Biochemist: The target is mitochondrial succinate dehydrogenase assembly factor 2 from Otophysi: MPPWQERTGESLDIKRKRLLYESRKRGMLENCILLSLFAKQYLNTMSESQLKQYDRLINEPSNDWDIYYWATEAKPTPDVYQGEVMDLLIEFAKNKDMEQRLDAPNLEYLDKNS

The starting minibinder is: SDEEKRLLFRLIRLFRRDFKKDLKEMLKELEDDGVDEEDIKEIEKDFKGLFKEIKRRAKRAEKNPKSMRFLIRILARAFGVDDDQ

Backbone model:
Amino acid sequence: MPPWQERTGESLDIKRKRLLYESRKRGMLENCILLSLFAKQYLNTMSESQLKQYDRLINEPSNDWDIYYWATEAKPTPDVYQGEVMDLLIEFAKNKDMEQRLDAPNLEYLDKNS
Amino acid sequence: SDEEKRLLFRLIRLFRRDFKKDLKEMLKELEDDGVDEEDIKEIEKDFKGLFKEIKRRAKRAEKNPKSMRFLIRILARAFGVDDDQ
Repeated sequence: MPPWQERTGESLDIKRKRLLYESRKRGMLENCILLSLFAKQYLNTMSESQLKQYDRLINEPSNDWDIYYWATEAKPTPDVYQGEVMDLLIEFAKNKDMEQRLDAPNLEYLDKNS
Repeated sequence: SDEEKRLLFRLIRLFRRDFKKDLKEMLKELEDDGVDEEDIKEIEKDFKGLFKEIKRRAKRAEKNPKSMRFLIRILARAFGVDDDQ
């Protein structure tokens, strides 16, 4: 199995699409759901630096269970994966305080914002 | 509890429907980006396999209270159901 390598020449738009696909295709249900929902909420607003952090986080570990253990804080996150994205994922895995309009129809174009 | 199990499977059904919609959009975007049709068909097949696995794995997760509560919490927030109790 080849080690993970950062892709070169990839546009941010393509990177977001690839990462959304890879977030959905996980080896365990918890990660399929966690990462699918996290990616749906955050990928479109991530900076290039954040996308690189996320790309490494979900693709470099050889054991998909470790991502779940880090996100739920059952194990400490290795230094190489610590950062803004990991912090967001940990909060996403715990946080029930945000009443986002994530389950609202994606058709909120009807209302004009001032 | 039996109430939590019912809630989990209801939320899993919502997730599967939402995921199916997103898959349809993703496949169209891949086609528009010029991805080979044979690769698109393999991606679709992979996800249809995942849809079948989700139900089976949810039954496994309901036997693990930590896993069940984690899934309920994440899914309930995503679909606007507050289950902090």

Structural biologist: Every structure and outcome here is a computed prediction, not a measurement.

Biochemist: In the binder, Leu50 grazes target Arg24 and Cys32, Ser67 hydrogen-bonds to target Glu30, and Leu75 rests on target Ile33. How do you rate L50P/S67F/L75G?

Structural biologist: Most likely very harmful, with no reliable pose predicted. Proline and glycine may destabilize helices 2 and 3, while phenylalanine cannot keep serine's hydrogen bond.

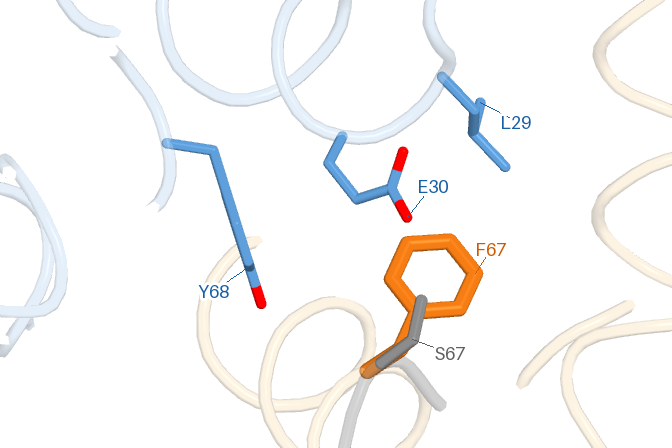
S67F (old side chain gray, new orange) with target Leu29, Glu30 and Tyr68 (blue). Only one of the repeated predictions is pictured each time, with dashes for its possible hydrogen bonds; only those that persist from model to model count as bonds in the text.

Biochemist: Binder Phe15 covers target Ile33, Ser36 and Leu37, Leu23 and Leu50 graze target Arg24, and Arg73 hydrogen-bonds to target Ala93's backbone. Does F15M/L23I/L50H/R73F outperform the incumbent?

Structural biologist: No, it is predicted to underperform badly, without a clear pose. Losing Phe15's aromatic packing may contribute.

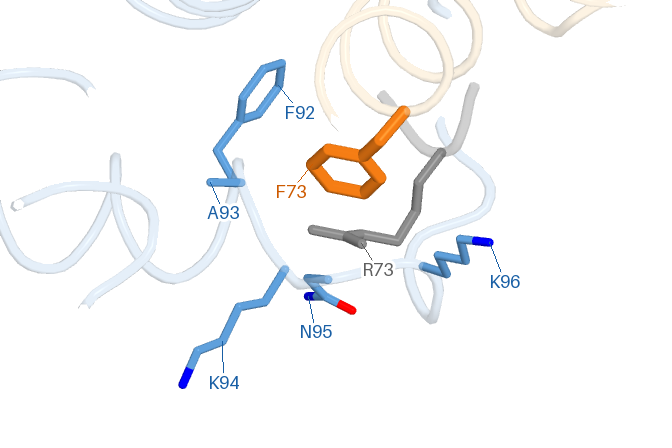
R73F with target Ala93 and Lys96.

Biochemist: Binder Phe19 meets target Arg24, Ala58 brushes target Leu29, and Arg73 and Ile74 contact target Ala93. Does F19L/A58V/R73L/I74Y make the binder less sticky?

Structural biologist: Yes, far less, the prediction suggests. Tyrosine might crowd isoleucine's site, but the pose is too uncertain to tell.

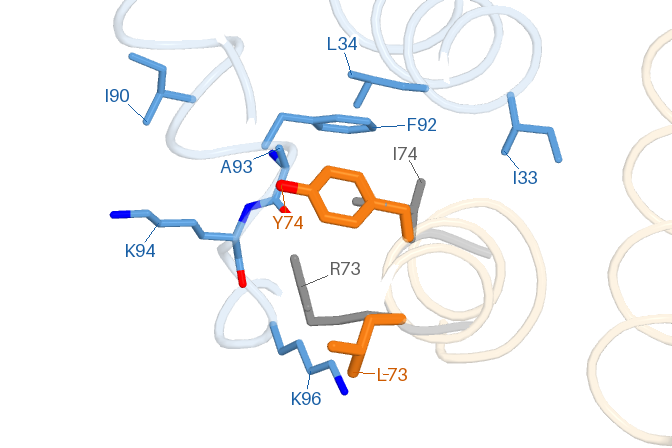
I74Y/R73L with target Phe92 and Ala93.

Biochemist: Binder Asp22 pairs with target Arg24 and Lys40, Phe70 nestles among target Leu34, Tyr68 and Thr72, and Asp83 has no steady partner. Does D22A/F70I/D83A sacrifice binding strength?

Structural biologist: Yes, predicted strength falls sharply, leaving no dependable pose. Isoleucine probably cannot fill the ring's space.

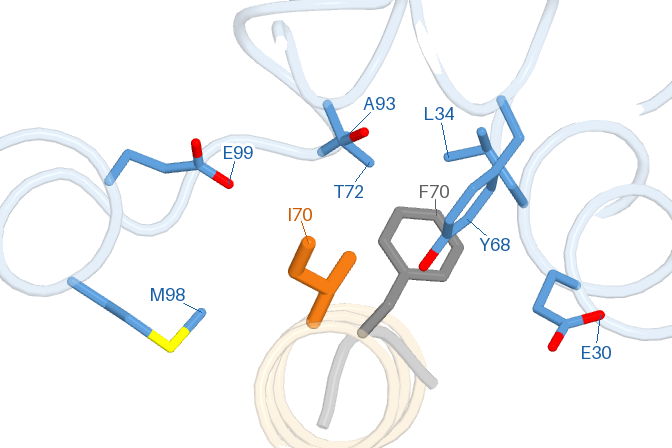
F70I with target Leu34, Tyr68 and Thr72.

Biochemist: Glu3, early in binder helix 1, makes no lasting contact. Does E3R make a better binder?

Structural biologist: No, it is predicted to be about the same. Arginine finds no partner either, and the starting design stays.

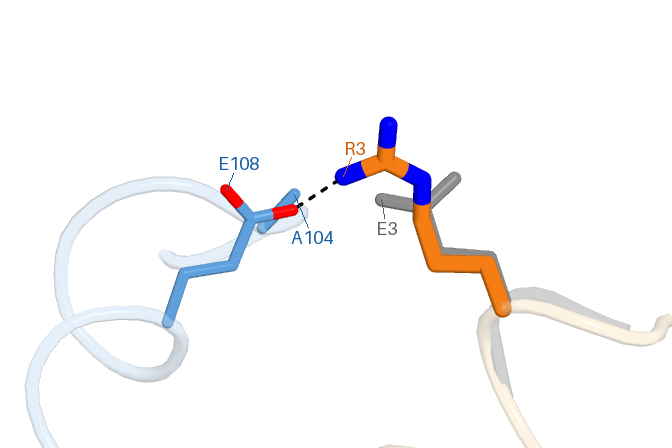
E3R with target Ala104 and Glu108.

Biochemist: Binder Met26 leans on target Tyr21. In helix 2, Ile54 and Arg57 touch target Leu29, with Arg57 also bonding to target Gly27's backbone. How do you rate M26E/I54M/R57K?

Structural biologist: Beneficial, most likely, and it becomes the incumbent. Glu26 takes over binder Asp22's salt bridge to target Arg24, while Met54 and Lys57 preserve the old contacts. An extra acid plausibly suits this basic patch, though the changes are not separated here.

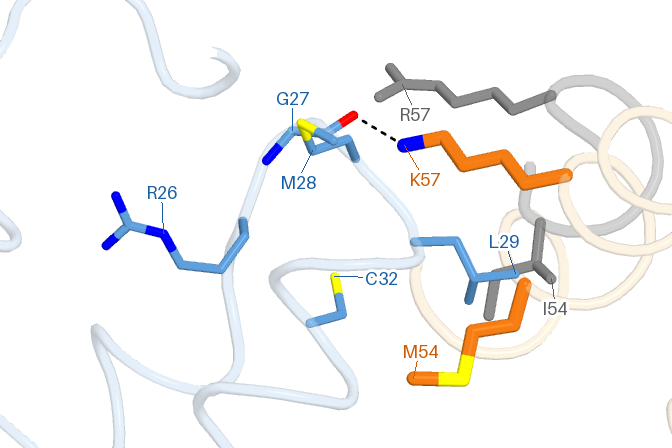
R57K/I54M with target Gly27 and Leu29.

Biochemist: Binder Glu3 is free, Asp22 pairs with target Lys40, and Arg73 now lies against target Asn95, Met98 and Glu99. Does E3R/D22A/R73G outperform the incumbent?

Structural biologist: No, predicted performance is on par, so it is set aside. New salt bridges, binder Arg3 to target Asp111 and binder Arg69 to target Asp103, may offset the lost contacts.

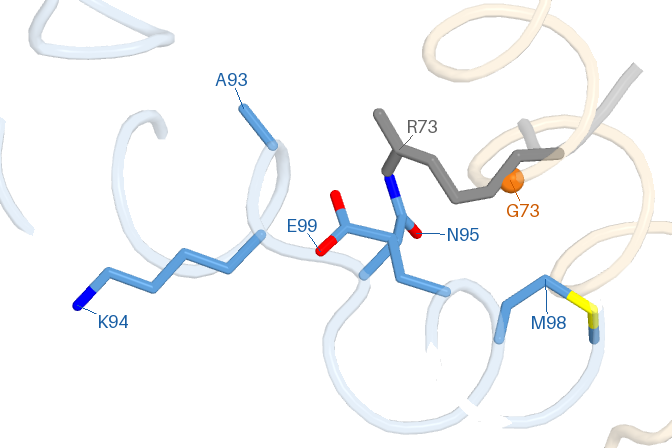
R73G with target Asn95, Met98 and Glu99.

Biochemist: Binder Ile12 skims target Leu29, Phe15 covers target Ile33, Arg73 meets target Met98, and Arg77 hydrogen-bonds to the target backbone at Phe92 and Lys94. Is I12V/F15Q/R73Y/R77I less sticky?

Structural biologist: Yes, much less in the prediction, with no settled pose. Glutamine probably suits the greasy patch poorly, and isoleucine cannot replace arginine's hydrogen bonds.

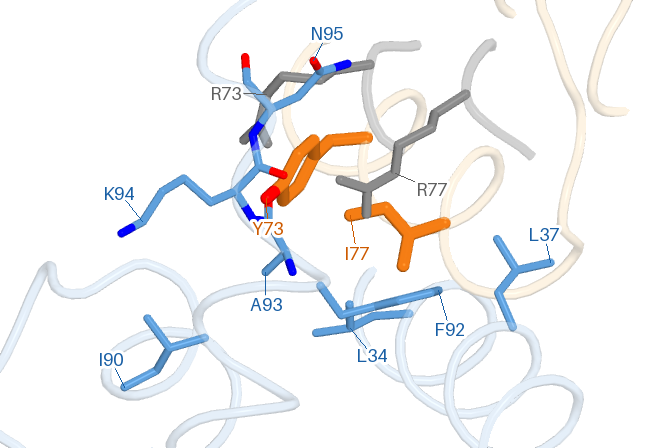
R77I/R73Y with target Phe92, Lys94 and Asn95.

Biochemist: Binder Glu26 pairs with target Arg24. Does E26R sacrifice strength?

Structural biologist: Yes, predicted strength drops. Arg26 sits against the like-charged target Lys17, and salt bridges from binder Asp33 and Asp46 disappear. This single change suggests the patch prefers an acid to a base.

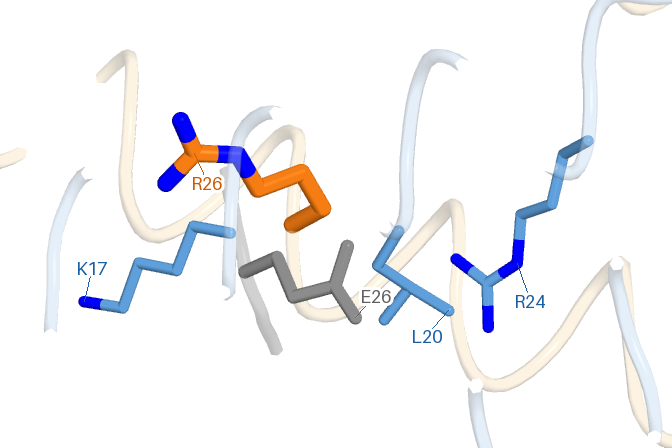
E26R with target Lys17, Leu20 and Arg24.

Biochemist: Binder Phe19 and Glu26 engage target Arg24, and Ala58 brushes target Leu29. Does F19E/E26A/A58V make a better binder?

Structural biologist: No, a worse one, as modelled. Glu19 bridges target Arg24 and Lys40, but Ala26 loses contact, the pose shifts and binder Asp18 loses its salt bridge. Where the acids sit seems to matter.

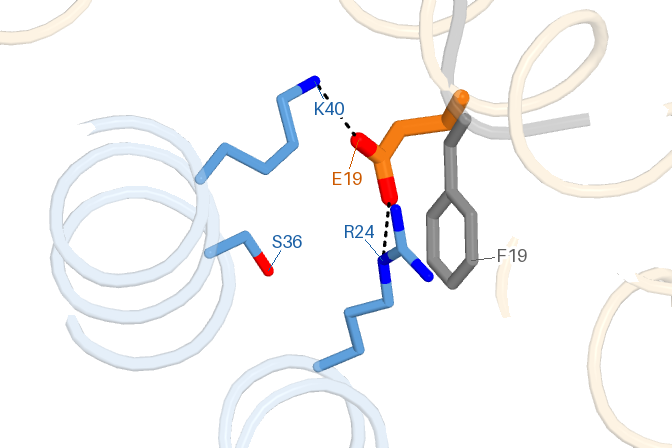
F19E with target Arg24, Ser36 and Lys40.

Biochemist: Binder Phe15 covers target Ile33, Glu26 and Asp46 pair with target Arg24 and Lys25 respectively, and Arg77 holds the target backbone. How do you rate F15M/E26D/D46N/R77I?

Structural biologist: Very harmful, most likely, and no pose is convincing. Removing a ring, an acid and backbone hydrogen bonds together may be too much.

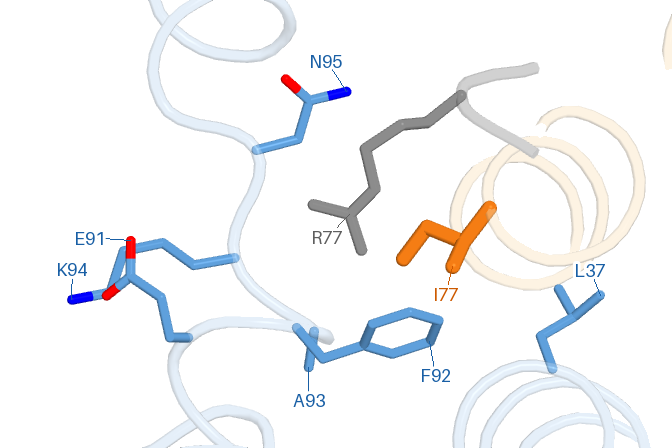
R77I with target Phe92 and Lys94.

Biochemist: Binder Ala58 brushes target Leu29, while Phe70, Ile74 and Ala78 touch target Tyr68, Ala93 and Leu37 respectively. Does A58R/F70L/I74L/A78L outperform the incumbent?

Structural biologist: No, it is expected to underperform. The pose shifts: Leu70 disengages, Leu74 moves onto target Glu30 and Tyr68, and Leu78 onto target Leu34 and Ala93. Binder Ser67 loses its hydrogen bond, suggesting helix 3 fits less well.

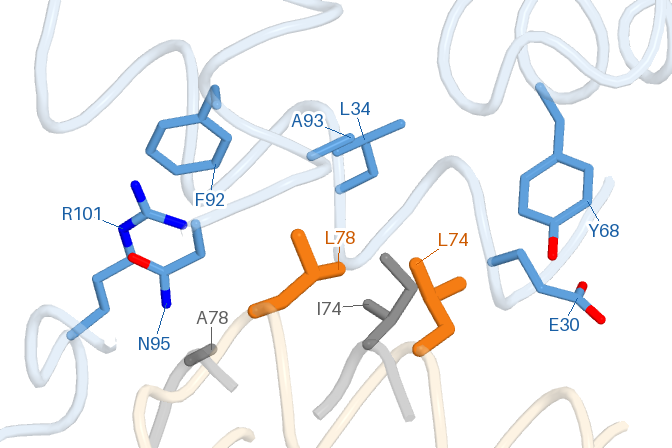
A78L/I74L with target Leu34, Tyr68 and Ala93.

Biochemist: Binder Phe15 and Leu71 share target Ile33, while Glu29 has no steady partner. Is F15D/E29A/L71V less sticky?

Structural biologist: Yes, far less by prediction, with no trustworthy pose. Aspartate is probably costly to bury on a hydrophobic surface, and valine has less reach than leucine.

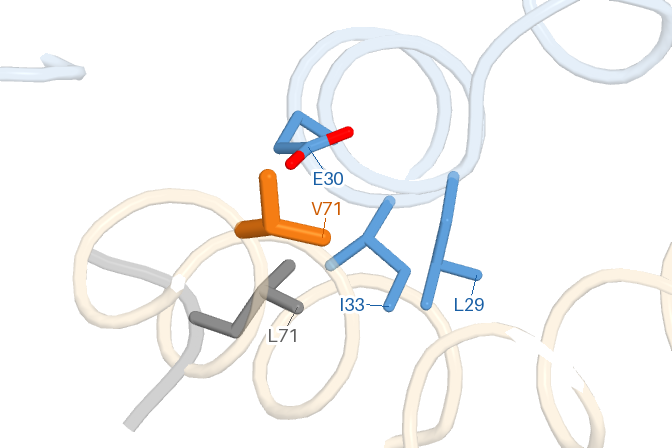
L71V with target Leu29, Glu30 and Ile33.

Biochemist: Binder Phe15 covers target Leu37, Asp18 and Glu26 pair with target Lys40 and Arg24 respectively, and Arg77 holds the target backbone. Does F15N/D18R/E26D/R77D sacrifice strength?

Structural biologist: Yes, the predicted loss is large and the pose unresolved. Both charge reversals could turn attraction into repulsion, besides the lost ring.

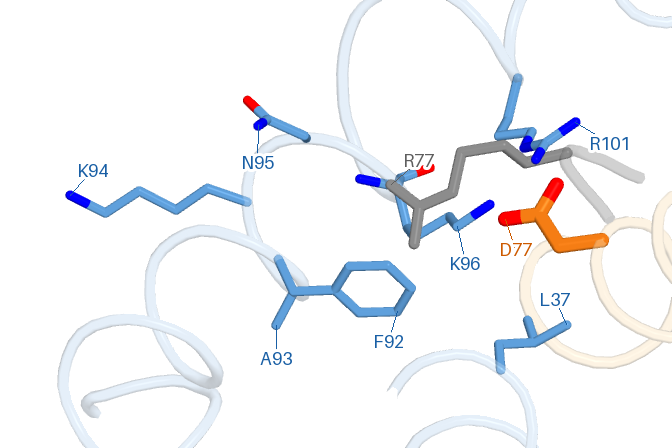
R77D with target Phe92, Lys94 and Asn95.

Biochemist: Binder Phe47 lies against target Tyr21, Arg24 and Lys25, Arg73 meets target Met98, and Glu3 and Asp84 are free. Does E3R/F47Y/R73G/D84N make a better binder?

Structural biologist: Yes, in the prediction, and all four changes carry forward. Tyr47 keeps aromatic packing and adds a hydrogen bond to target Arg24, Arg3 reaches target Glu108, and binder Ile72 meets target Leu102. The hydroxyl may help, but its effect is not isolated.

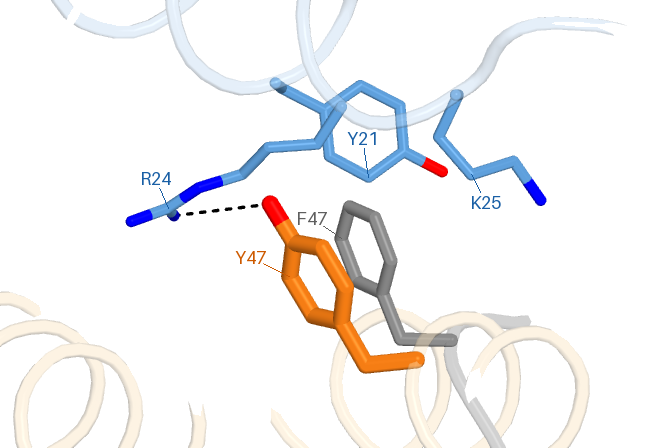
F47Y with target Tyr21, Arg24 and Lys25.

Biochemist: Asp83, in the binder's tail, only grazes target Arg101. How do you rate D83P?

Structural biologist: Most likely beneficial, making it the incumbent. Pro83 tucks against target Met98, Arg101 and Leu102, and binder Lys57 gains a hydrogen bond to target Arg26's backbone. Proline's rigid, nonpolar ring probably steadies the tail on this partly hydrophobic surface.

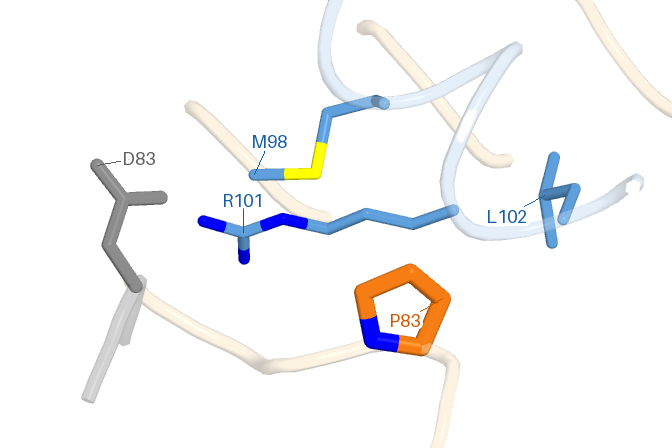
D83P with target Met98, Arg101 and Leu102.

Biochemist: Binder Phe15 covers target Ile33 and Leu37, Asp22 and Glu26 pair with target Lys40 and Arg24, and Ile74 touches target Leu34 and Phe92. Does F15Y/D22E/E26Q/I74F outperform the incumbent?

Structural biologist: No, it is predicted to do far worse. Tyr15 hydrogen-bonds to target Ser36 and Glu22 bridges both basic residues, but Gln26 loses the salt bridge and Phe74 moves to target Glu30, Ile33 and Tyr68. Extra bulk may drive the shifted pose, in which binder Tyr47 and Lys57 lose hydrogen bonds.

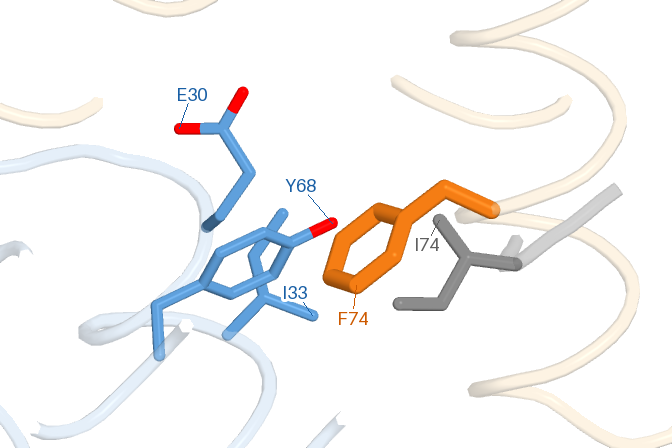
I74F with target Glu30, Ile33 and Tyr68.

Biochemist: Leu30, in binder helix 1, has no stable contact. Is L30F less sticky?

Structural biologist: No, about equally sticky as modelled, so it is not kept. Phe30 reaches target Lys17, a contact that apparently adds little.

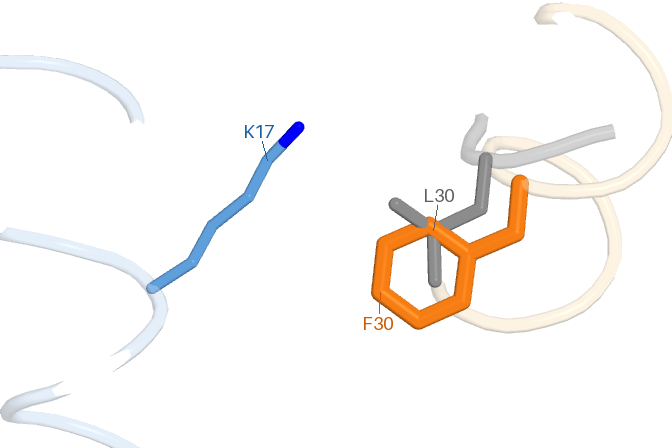
L30F with target Lys17.

Biochemist: Glu38, in binder helix 2, also lacks a target partner. Does E38K sacrifice strength?

Structural biologist: No, predicted strength is preserved, probably because lysine also stays clear of the target. The incumbent stands.

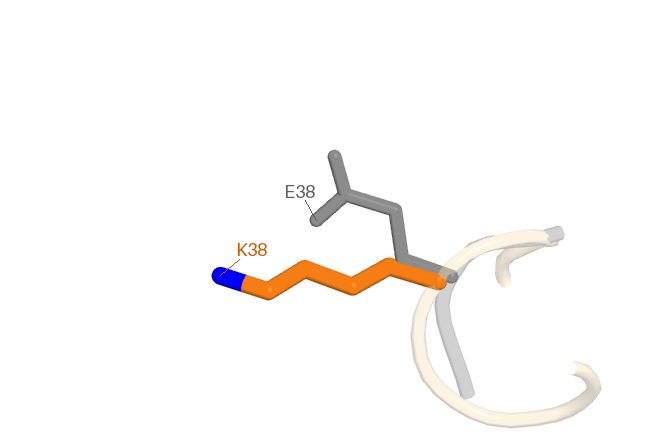
E38K, with no target residue close enough to draw.

Biochemist: Which design is best overall?

Structural biologist: The one carrying E3R/M26E/F47Y/I54M/R57K/R73G/D83P/D84N, predicted to be far better than the start: SDREKRLLFRLIRLFRRDFKKDLKEELKELEDDGVDEEDIKEIEKDYKGLFKEMKRKAKRAEKNPKSMRFLIGILARAFGVDPNQ

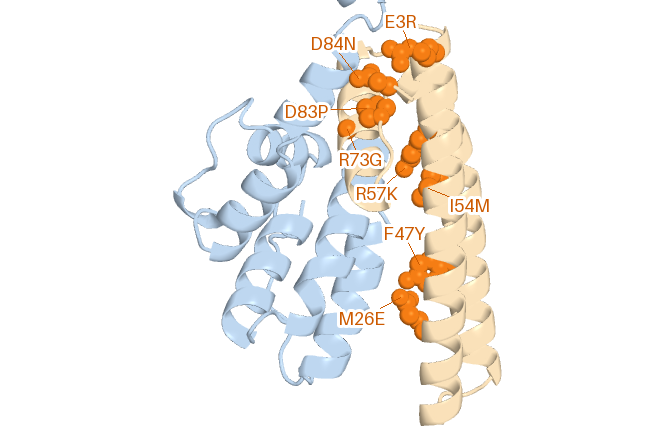
The final complex, with the target pale blue, the binder pale orange and changed side chains as orange spheres.

Biochemist: What does this target want from a binder?

Structural biologist: The predictions favor hydrophobic side chains, binder Phe15, Phe70, Leu71, Ile74 and Leu75, around target Ile33, Leu34, Leu37 and Tyr68. They favor acids at binder positions 18, 26 and 33, facing target Lys40, Arg24 and Lys17, with aromatic Phe19 and Tyr47 against that arginine. Binder Ser67 hydrogen-bonds to target Glu30, Lys57 and Arg77 reach the target backbone, and Pro83 gives the only gain traced to a single change.

They disfavor arginine at binder position 26. Every design replacing Phe15, Phe19, Phe70, Ile74 or Arg77 also fares worse, though always alongside other changes, so keeping those is prudent. Binder positions 3, 30 and 38 appear tolerant.